Mutating a minibinder against a Ferrovum myxofaciens SPOR domain-containing protein

The target is a SPOR domain-containing protein from Ferrovum myxofaciens, or possibly one domain of it.

Target sequence: MNENIGESAASISVMLAILGVSESEYIRTQELAFAVLRENGTKCKFIRTAIERDPDDSNVYVQMGVFASSSKVIKMECELAVRLNDALCDWHADKLIFAFTPL

Starting binder sequence: MRKLRRELIRLLDEVVKERAAKKSGRYSPRLAAFIKYLFKLLFYAIKREREKDKEYVRAFAEALAEFIGDERVEKLMKKFIEEVLED

Predicted starting complex, target first:
């Protein structure tokens, strides 16, 4: 996997389109992620968006650093997953990943 | 690690199919999507955090295995994580 930090917004948009992830699903996912952060009173720092181009497992990965303990971050990741599962009709769970990682 | 990862993915697919085959409706495509998402989070945590925060990776793997609640997954996950974090 390439850790290319130069992924452009255009490249990300093209990959999401190829993966069948709509702009509205992306925005909704982001909204839910920030809602989880806000409700847990945690600060975050955008780290990167990475594109995995493996033909067997193509996806877009958004990494958000979170200033919280590992156990709290795991709880928040599970909370986000529950919200995505509940809110999205055609959730592309294996194509767009919003990860919280502890800082 | 690549061999154990493939075995874990295959076992996960099997567990999903077994639960989907039950008529109860308790296992659904949405639950399968939810589980896939959590496994993607785990694999990325391993890739990005195993050198920086092994306790986070271990805790996540243990929580996920417990959530799934399948003994085969719990055993294979333990072996997988021990190998990944051995270093």
């Amino acid at each position: 996997m390439n850790e290319n930090i130069g992924e452009s917004a255009a490249s990300i948009s093209v990959m999401l389109a190829i993966l069948g992830v709509s702009e509205s699903e992306y925005i909704r996912t982001q909204e839910l992620a920030f809602a989880v952060l806000r409700e847990n009173g945690t600060k975050c720092k955008f780290i990167r968006t990475a594109i995995e181009r493996d033909p067997d497992d193509s996806n877009v990965y958004v990494q958000m650093g979170v200033f919280a303990s590992s156990s709290k971050v795991i709880k928040m990741e599970c909370e986000l997953a529950v919200r995505l599962n509940d809110a999205l009709c055609d959730w592309h769970a294996d194509k767009l990943i919003f990860a919280f990682t502890p800082l | 690690m690549r061999k154990l990862r493939r075995e874990l993915i295959r076992l996960l697919d099997e567990v999903v199919k077994e639960r989907a085959a039950k008529k109860s409706g308790r296992y659904s495509p949405r639950l399968a999507a939810f589980i896939k998402y959590l496994f993607k989070l785990l694999f990325y945590a391993i890739k990005r955090e195993r050198e920086k925060d092994k306790e986070y990776v271990r805790a996540f793997a243990e929580a996920l295995a417990e959530f799934i609640g399948d003994e085969r997954v719990e055993k294979l996950m333990k072996k997988f994580i021990e190998e990944v974090l051995e270093d």

All structures and outcomes here come from computer prediction, not from measurements at the bench.

Round 1 makes Arg30Gln in the binder's second helix. The starting design is the incumbent, meaning the best so far, and it has no reliable placement on the target, so Arg30 has no known partners. With Arg30Gln, predicted binding holds steady, and the incumbent stays. Removing this charge leaves the placement just as uncertain.

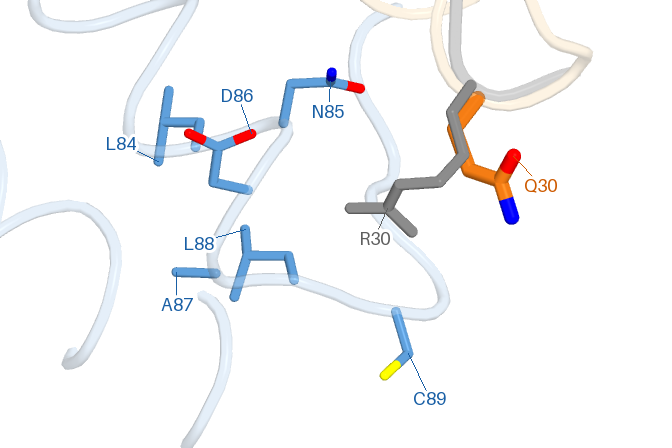
Arg30Gln near target Leu84 to Cys89, with the old side chain gray, the new one orange and target residues blue. Each close-up shows one of several predicted models, with close polar atoms joined by dashes; the text goes by what most predictions agree on, which may be fewer bonds.

Round 2 pairs Lys36Tyr with Tyr37Ile, in the same helix and again without assignable contacts. In a word, the prediction is worse, and the pair is dropped. The binder remains unsettled, so contacts cannot explain the decline.

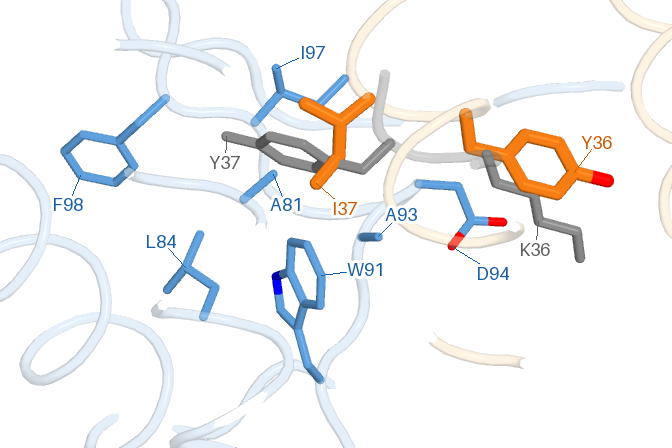
Lys36Tyr and Tyr37Ile near target Trp91, Asp94 and Ile97.

Round 3 combines Lys36Met and Leu41Gln with Ala59Phe in the third helix, all at sites with no established partners. Engineered into the incumbent, these mutations loosen predicted binding and are discarded. No dependable complex emerges to show which is responsible.

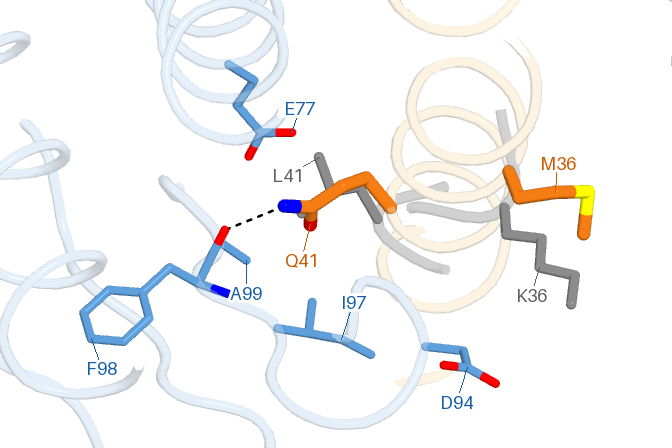
Lys36Met and Leu41Gln near target Glu77, Asp94 and Ile97.

Round 4 tries Arg30Phe, putting an aromatic ring in place of the still unpartnered arginine. With this mutation, predicted binding is about level, and the incumbent stays. Like glutamine, phenylalanine fails to settle the binder on the target.

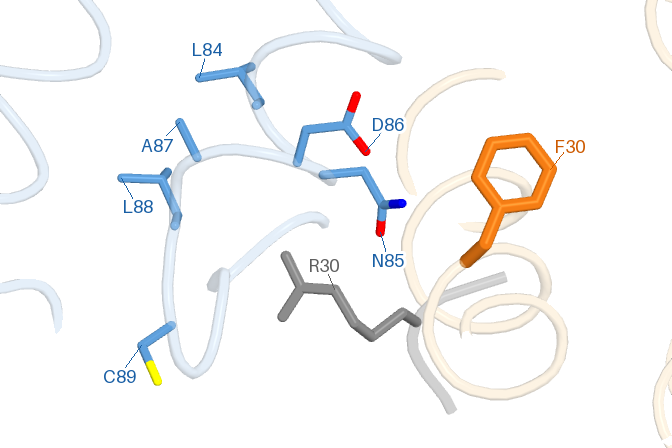
Arg30Phe near target Leu84 to Cys89.

Round 5 makes Ala59Ser, adding a hydroxyl to a small residue with no known contacts. If I had to sum up the prediction, it would be far better, and this becomes the incumbent. The binder now has a defined position, with its second and third helices against the target. Ser59 itself only grazes target Ile74, too little to explain the gain, so the effect may be indirect, perhaps through how the helices sit together.

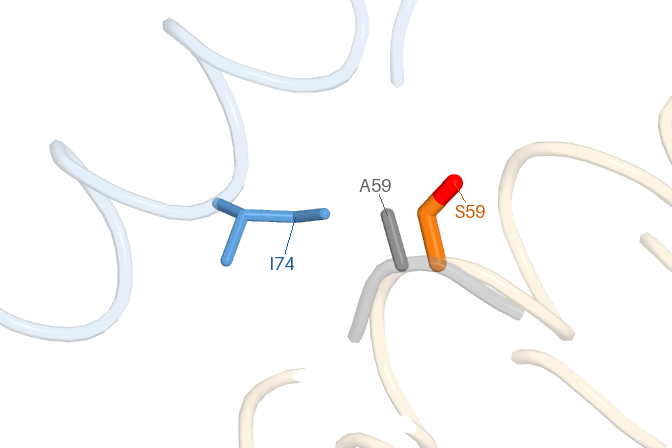
Ala59Ser beside target Ile74.

Round 6 makes Phe67Met in the third helix, where the ring has no consistent target contact. Engineered into the incumbent, the mutation tightens predicted binding and is kept. Met67 brushes target Cys78, while binder Leu38 and Phe60 gain packing against target Ala81 and Glu77, respectively. A slimmer, flexible side chain may let these neighbours settle closer.

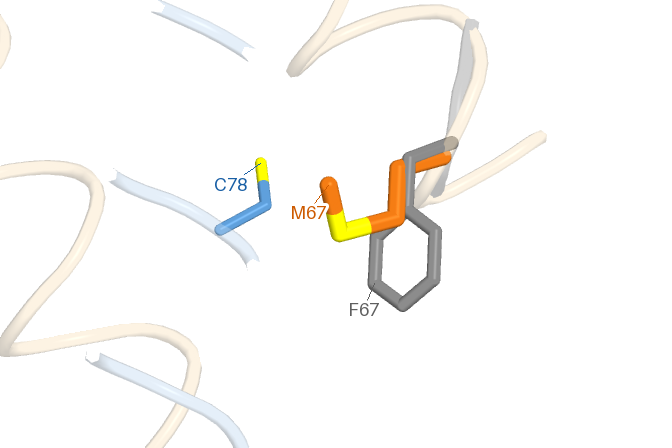
Phe67Met beside target Cys78.

Round 7 combines Ala33Gly, Lys36Asp and Asp53Glu. Ala33 rests on target Trp91, Lys36 lies against target Asp94, and Asp53, in a loop, skims target Ser70 and Pro102. With these mutations, predicted binding weakens sharply, and the incumbent stays. Glu53 gains a hydrogen bond to target Gln63, but Gly33 loses the tryptophan contact and Asp36 puts a negative charge beside Asp94. That repulsion and glycine's tendency to destabilize helices are both plausible costs.

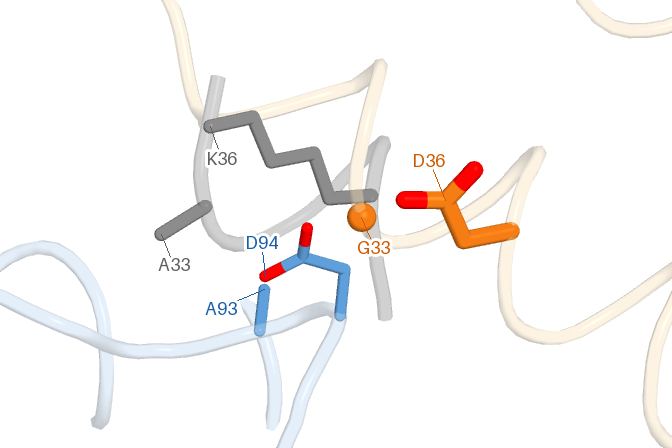
Lys36Asp and Ala33Gly near target Ala93 and Asp94, with the old binder laid onto the new pose.

Round 8 makes Phe34Met, Leu41Tyr and Phe60Tyr. On the target, Phe34 covers Ala81, Val82 and Asn85, Leu41 meets Glu77, Ile97 and Ala99, and Phe60 touches Ile74 and Glu77. The predicted verdict is worse, so none is kept. Met34 retains its partners and Tyr41 adds a hydrogen bond to the backbone of target Phe100, but Tyr60 loses Glu77, and binder Tyr44 leaves target Asn59 for Gln63. The added bulk may displace neighbours; a new hydrogen bond does not guarantee a gain.

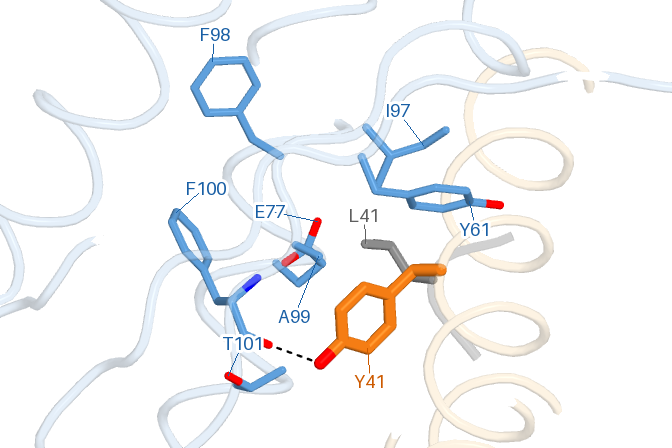
Leu41Tyr near target Glu77 and Ile97 to Thr101.

Round 9 tries Tyr44Phe, Tyr56Val and Ala63Met. Tyr44 hydrogen-bonds to target Asn59 and lies against Tyr61 and Ile97. Tyr56 spans target Ser70, Ile74 and Pro102, hydrogen-bonding to Glu77 and the Phe100 backbone, while Ala63 grazes target Ile74. Built into the incumbent, the trio greatly loosens predicted binding and is dropped. Phe44 loses Asn59, Met63 just reaches target Cys78, and Val56 keeps only Ile74. Valine is probably too short to cover the ring's patch, though the other mutations may contribute.

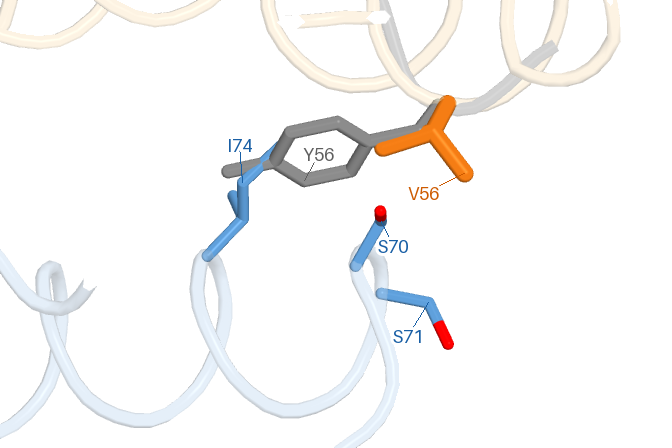
Tyr56Val near target Ser70, Ser71 and Ile74, with the old binder laid onto the new pose.

Round 10 combines Tyr44Phe, Glu49Phe and Tyr56Phe. The tyrosines start with the contacts just described, and Glu49 hydrogen-bonds to target Gln63 and touches Thr101. With these mutations, predicted binding weakens, and the incumbent stays. Phe44 and Phe56 still pack against the target without their hydrogen bonds, whereas Phe49 finds no lasting partner. Losing the glutamate's polar contact is a reasonable suspect, but it is not tested alone.

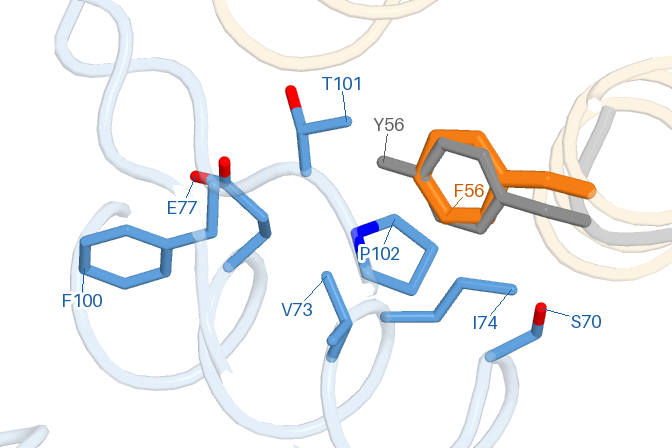
Tyr56Phe among target Ser70, Val73, Ile74 and Pro102.

Round 11 pairs Arg30Lys with Ala63Pro. Arg30 now hydrogen-bonds to the backbone of target Asn85, and Ala63 lightly touches target Ile74. Summed up, the prediction is far worse, and the pair is discarded. Lys30 keeps the bond and adds one to the backbone of target Leu88. Pro63 makes no stable contact, and nearby binder Tyr56 and Phe60 lose their links to target Phe100 and Glu77, respectively. Proline lacks the backbone NH that a helix needs, so distortion of the third helix seems likely.

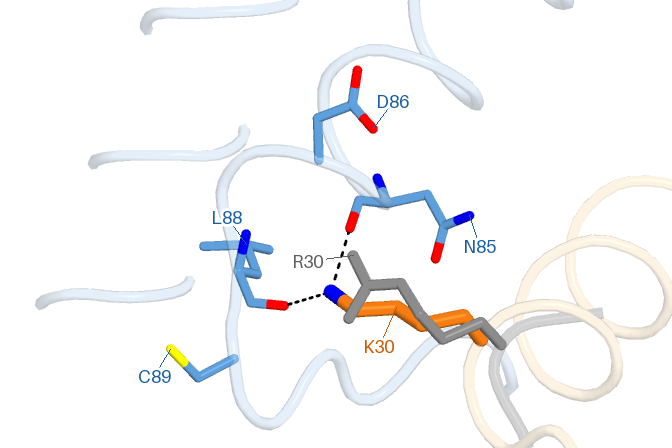
Arg30Lys near target Asn85 and Leu88.

Round 12 makes Pro29Lys and Ala33Asp early in the second helix. Pro29 has no regular target partner, and Ala33 rests on target Trp91. Engineered into the incumbent, the pair tightens predicted binding, and both carry forward. Lys29 brushes Trp91, and Asp33 touches both Trp91 and target Ala93. Farther away, binder Tyr56 trades its bond to target Glu77 for packing on Val73. Fuller coverage around Trp91 may help, as might helix-stabilizing attraction between Lys29 and Asp33, but neither mutation can take sole credit.

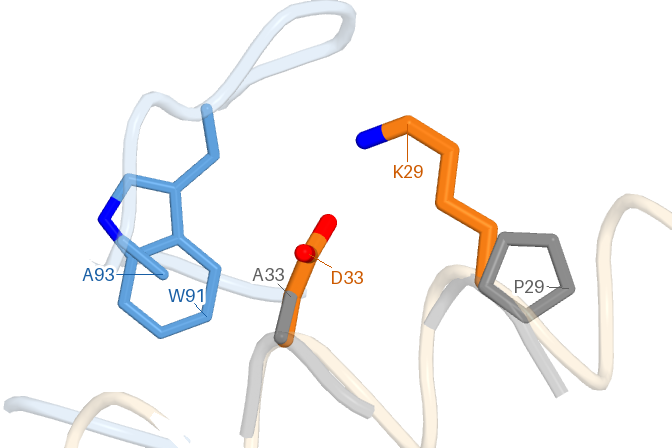
Pro29Lys and Ala33Asp beside target Trp91 and Ala93.

Round 13 makes Arg30Ser, shortening the residue that reaches the backbone of target Asn85. With this mutation, predicted binding weakens, so arginine stays. Ser30 still hydrogen-bonds to Asn85, but no longer to its backbone, and binder Tyr44 loses target Asn59. Arginine's reach may help hold the helix in place, a benefit that could have been hidden before the binder had a defined position.

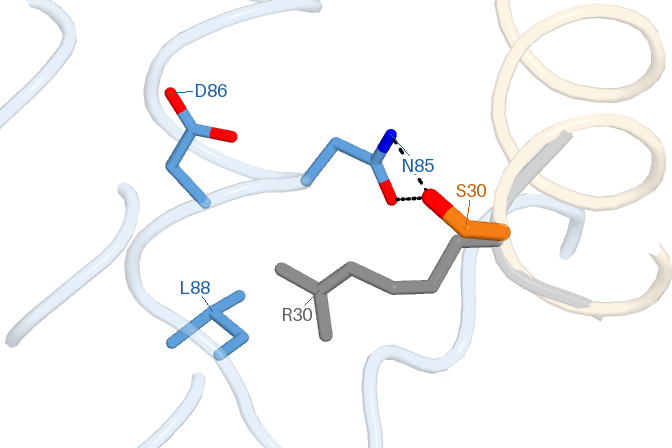
Arg30Ser near target Asn85, Asp86 and Leu88.

Round 14 pairs Arg48Glu with Tyr56Phe. Binder Arg48 forms a salt bridge with target Glu3 and touches Tyr61, but also sits near the target's own Arg48. Tyr56 covers target Ser70, Val73, Ile74 and Pro102 and bonds to the Phe100 backbone. In a word, the prediction is neutral, and the incumbent stays. Glu48 turns repulsion from target Arg48 into a salt bridge while giving up the old partners, and Phe56 loses its bond but adds target Thr101. These trades may cancel, or each may matter little.

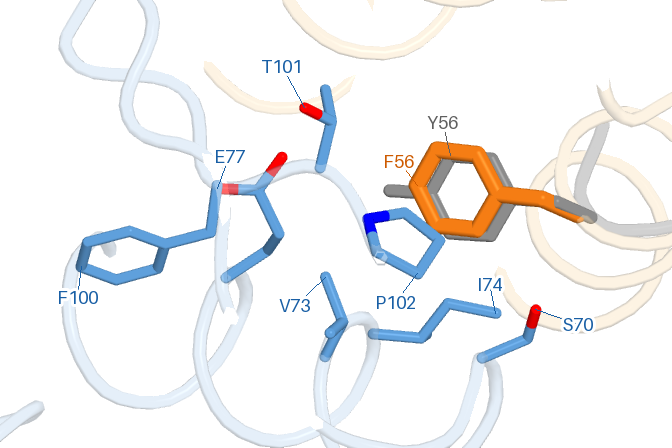
Tyr56Phe near target Ile74 and Phe100 to Pro102.

Round 15 makes Tyr37Lys and Leu38Val. Tyr37 nestles among target Ala81, Leu84, Trp91, Ala93 and Ile97 and hydrogen-bonds to the Phe98 backbone, while Leu38 meets target Cys78 and Ala81. Introduced into the incumbent, the pair severely loosens predicted binding and is dropped. The binder no longer has a reliable position at all. Lysine brings charge to a hydrophobic pocket and valine has less reach than leucine, so together they probably remove a central anchor.

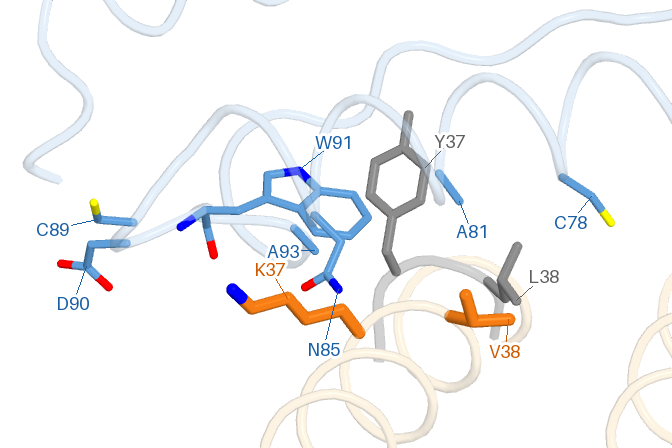
Tyr37Lys and Leu38Val near target Cys78, Ala81, Trp91 and Ala93.

Round 16 tries Tyr56Trp, enlarging the ring that covers target Ser70, Val73, Ile74 and Pro102. With this mutation, predicted binding weakens, and the incumbent stays. Trp56 loses both Ile74 and the bond to the target Phe100 backbone. Since it is the only change, this is cleaner evidence that the site suits a single ring better than a bulky double one.

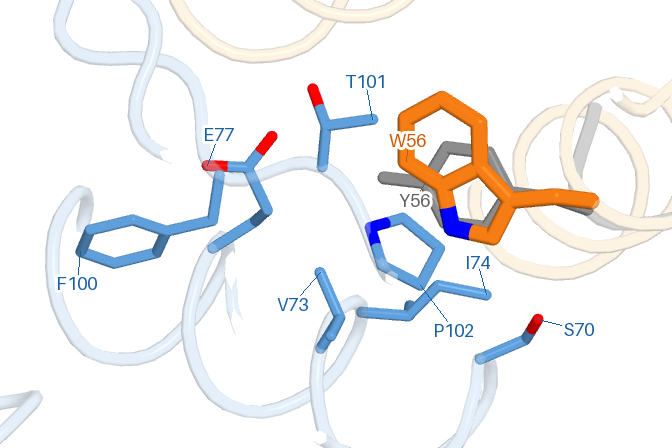
Tyr56Trp among target Ser70, Val73, Ile74 and Pro102.

Round 17 combines Arg30Glu, Asp33Leu and Tyr56Glu. Arg30 bonds to the target Asn85 backbone, Asp33 touches target Trp91 and Ala93, and Tyr56 occupies the patch around target Ile74. My summary of the prediction is far worse, and nothing is kept. The binder shifts: Leu33 retains its partners, but Glu30 only skims Asn85, and Glu56 leaves the hydrophobic residues for target Ser70 and Ser71. New salt bridges from binder Arg5 and Arg6 to target aspartates apparently cannot compensate for the lost contacts.

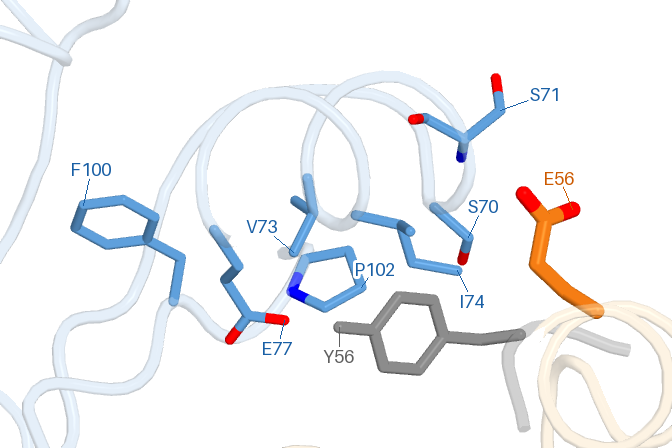
Tyr56Glu near target Ser70, Ser71, Val73 and Ile74.

Round 18 makes Tyr56Phe, Phe60Met and Val84Ala. Tyr56 has its usual patch and backbone bond, Phe60 touches target Ile74 and Glu77, and Val84, in the fourth helix, has no persistent target contact. Engineered into the incumbent, the three tighten predicted binding and are all kept. Phe56 gives up the bond and adds target Thr101, Met60 keeps only Ile74, and Ala84 stays out of the interface. Flexible methionine may help the neighbouring ring fit, but the contacts do not clearly explain the gain or single out its source.

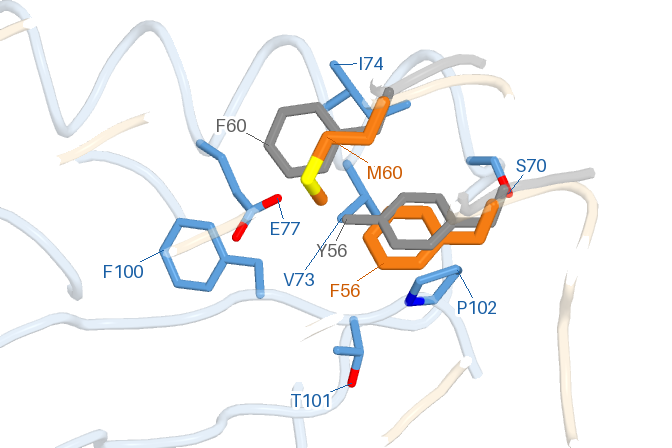
Tyr56Phe and Phe60Met near target Ile74, Glu77, Thr101 and Pro102.

Round 19 tests Tyr44Phe alone. Tyr44 now lies against target Glu52, Tyr61 and Gln63, hydrogen-bonding to Gln63. With this mutation, predicted binding holds steady, and the incumbent stays. Phe44 packs against target Tyr61, Gln63 and Ala99, suggesting that the hydroxyl is dispensable. That points to the accompanying mutations in rounds 9 and 10, although the background differs.

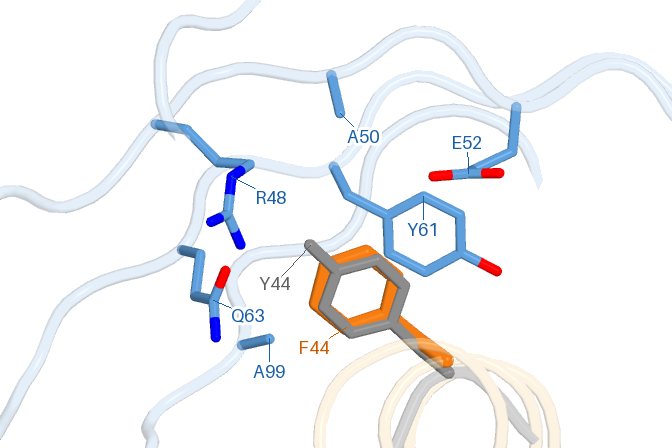
Tyr44Phe near target Glu52, Tyr61, Gln63 and Ala99.

The best design overall comes from round 18 and carries Pro29Lys, Ala33Asp, Tyr56Phe, Ala59Ser, Phe60Met, Phe67Met and Val84Ala. It is predicted to bind far better than the start, with a confidently modelled interface.

Final binder sequence: MRKLRRELIRLLDEVVKERAAKKSGRYSKRLADFIKYLFKLLFYAIKREREKDKEFVRSMAEALAEMIGDERVEKLMKKFIEEALED

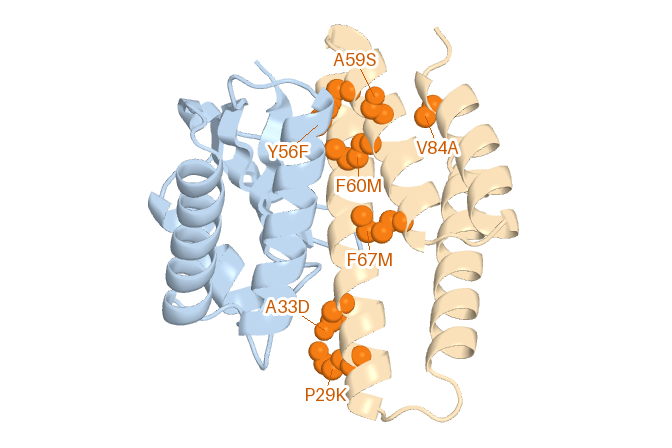
The whole final complex, with the target pale blue, the binder pale orange and side chains that differ from the start as orange spheres.

For this target, the predictions favor a hydrophobic core supplied by the binder's second helix. Tyr37 fills the pocket around target Leu84, Trp91 and Ile97, flanked by Phe34, Leu38 and Leu41 against the target's helix and neighbouring strand. Position 44 takes tyrosine or phenylalanine against target Tyr61. In the third helix, they favor a single aromatic ring at 56 over target Val73, Ile74 and Pro102, a small serine at 59, and methionines at 60 and 67 beside target Ile74 and Cys78.

Around this core, the favored design has long, polar or charged side chains: Arg30 reaching the target Asn85 backbone, Lys36 and Lys40 near target Asp94 and Asp57, Lys47 paired with target Glu52, and Glu49 bonding to target Gln63. Lys29 and Asp33 are favored as a pair near target Trp91.

The predictions argue most directly against serine at 30 and tryptophan at 56. From combined mutations, and so less certainly, they also discourage charge at 37 or 56, shorter side chains at 38 or 56, an acid facing target Asp94, and glycine or proline within the contacting helices.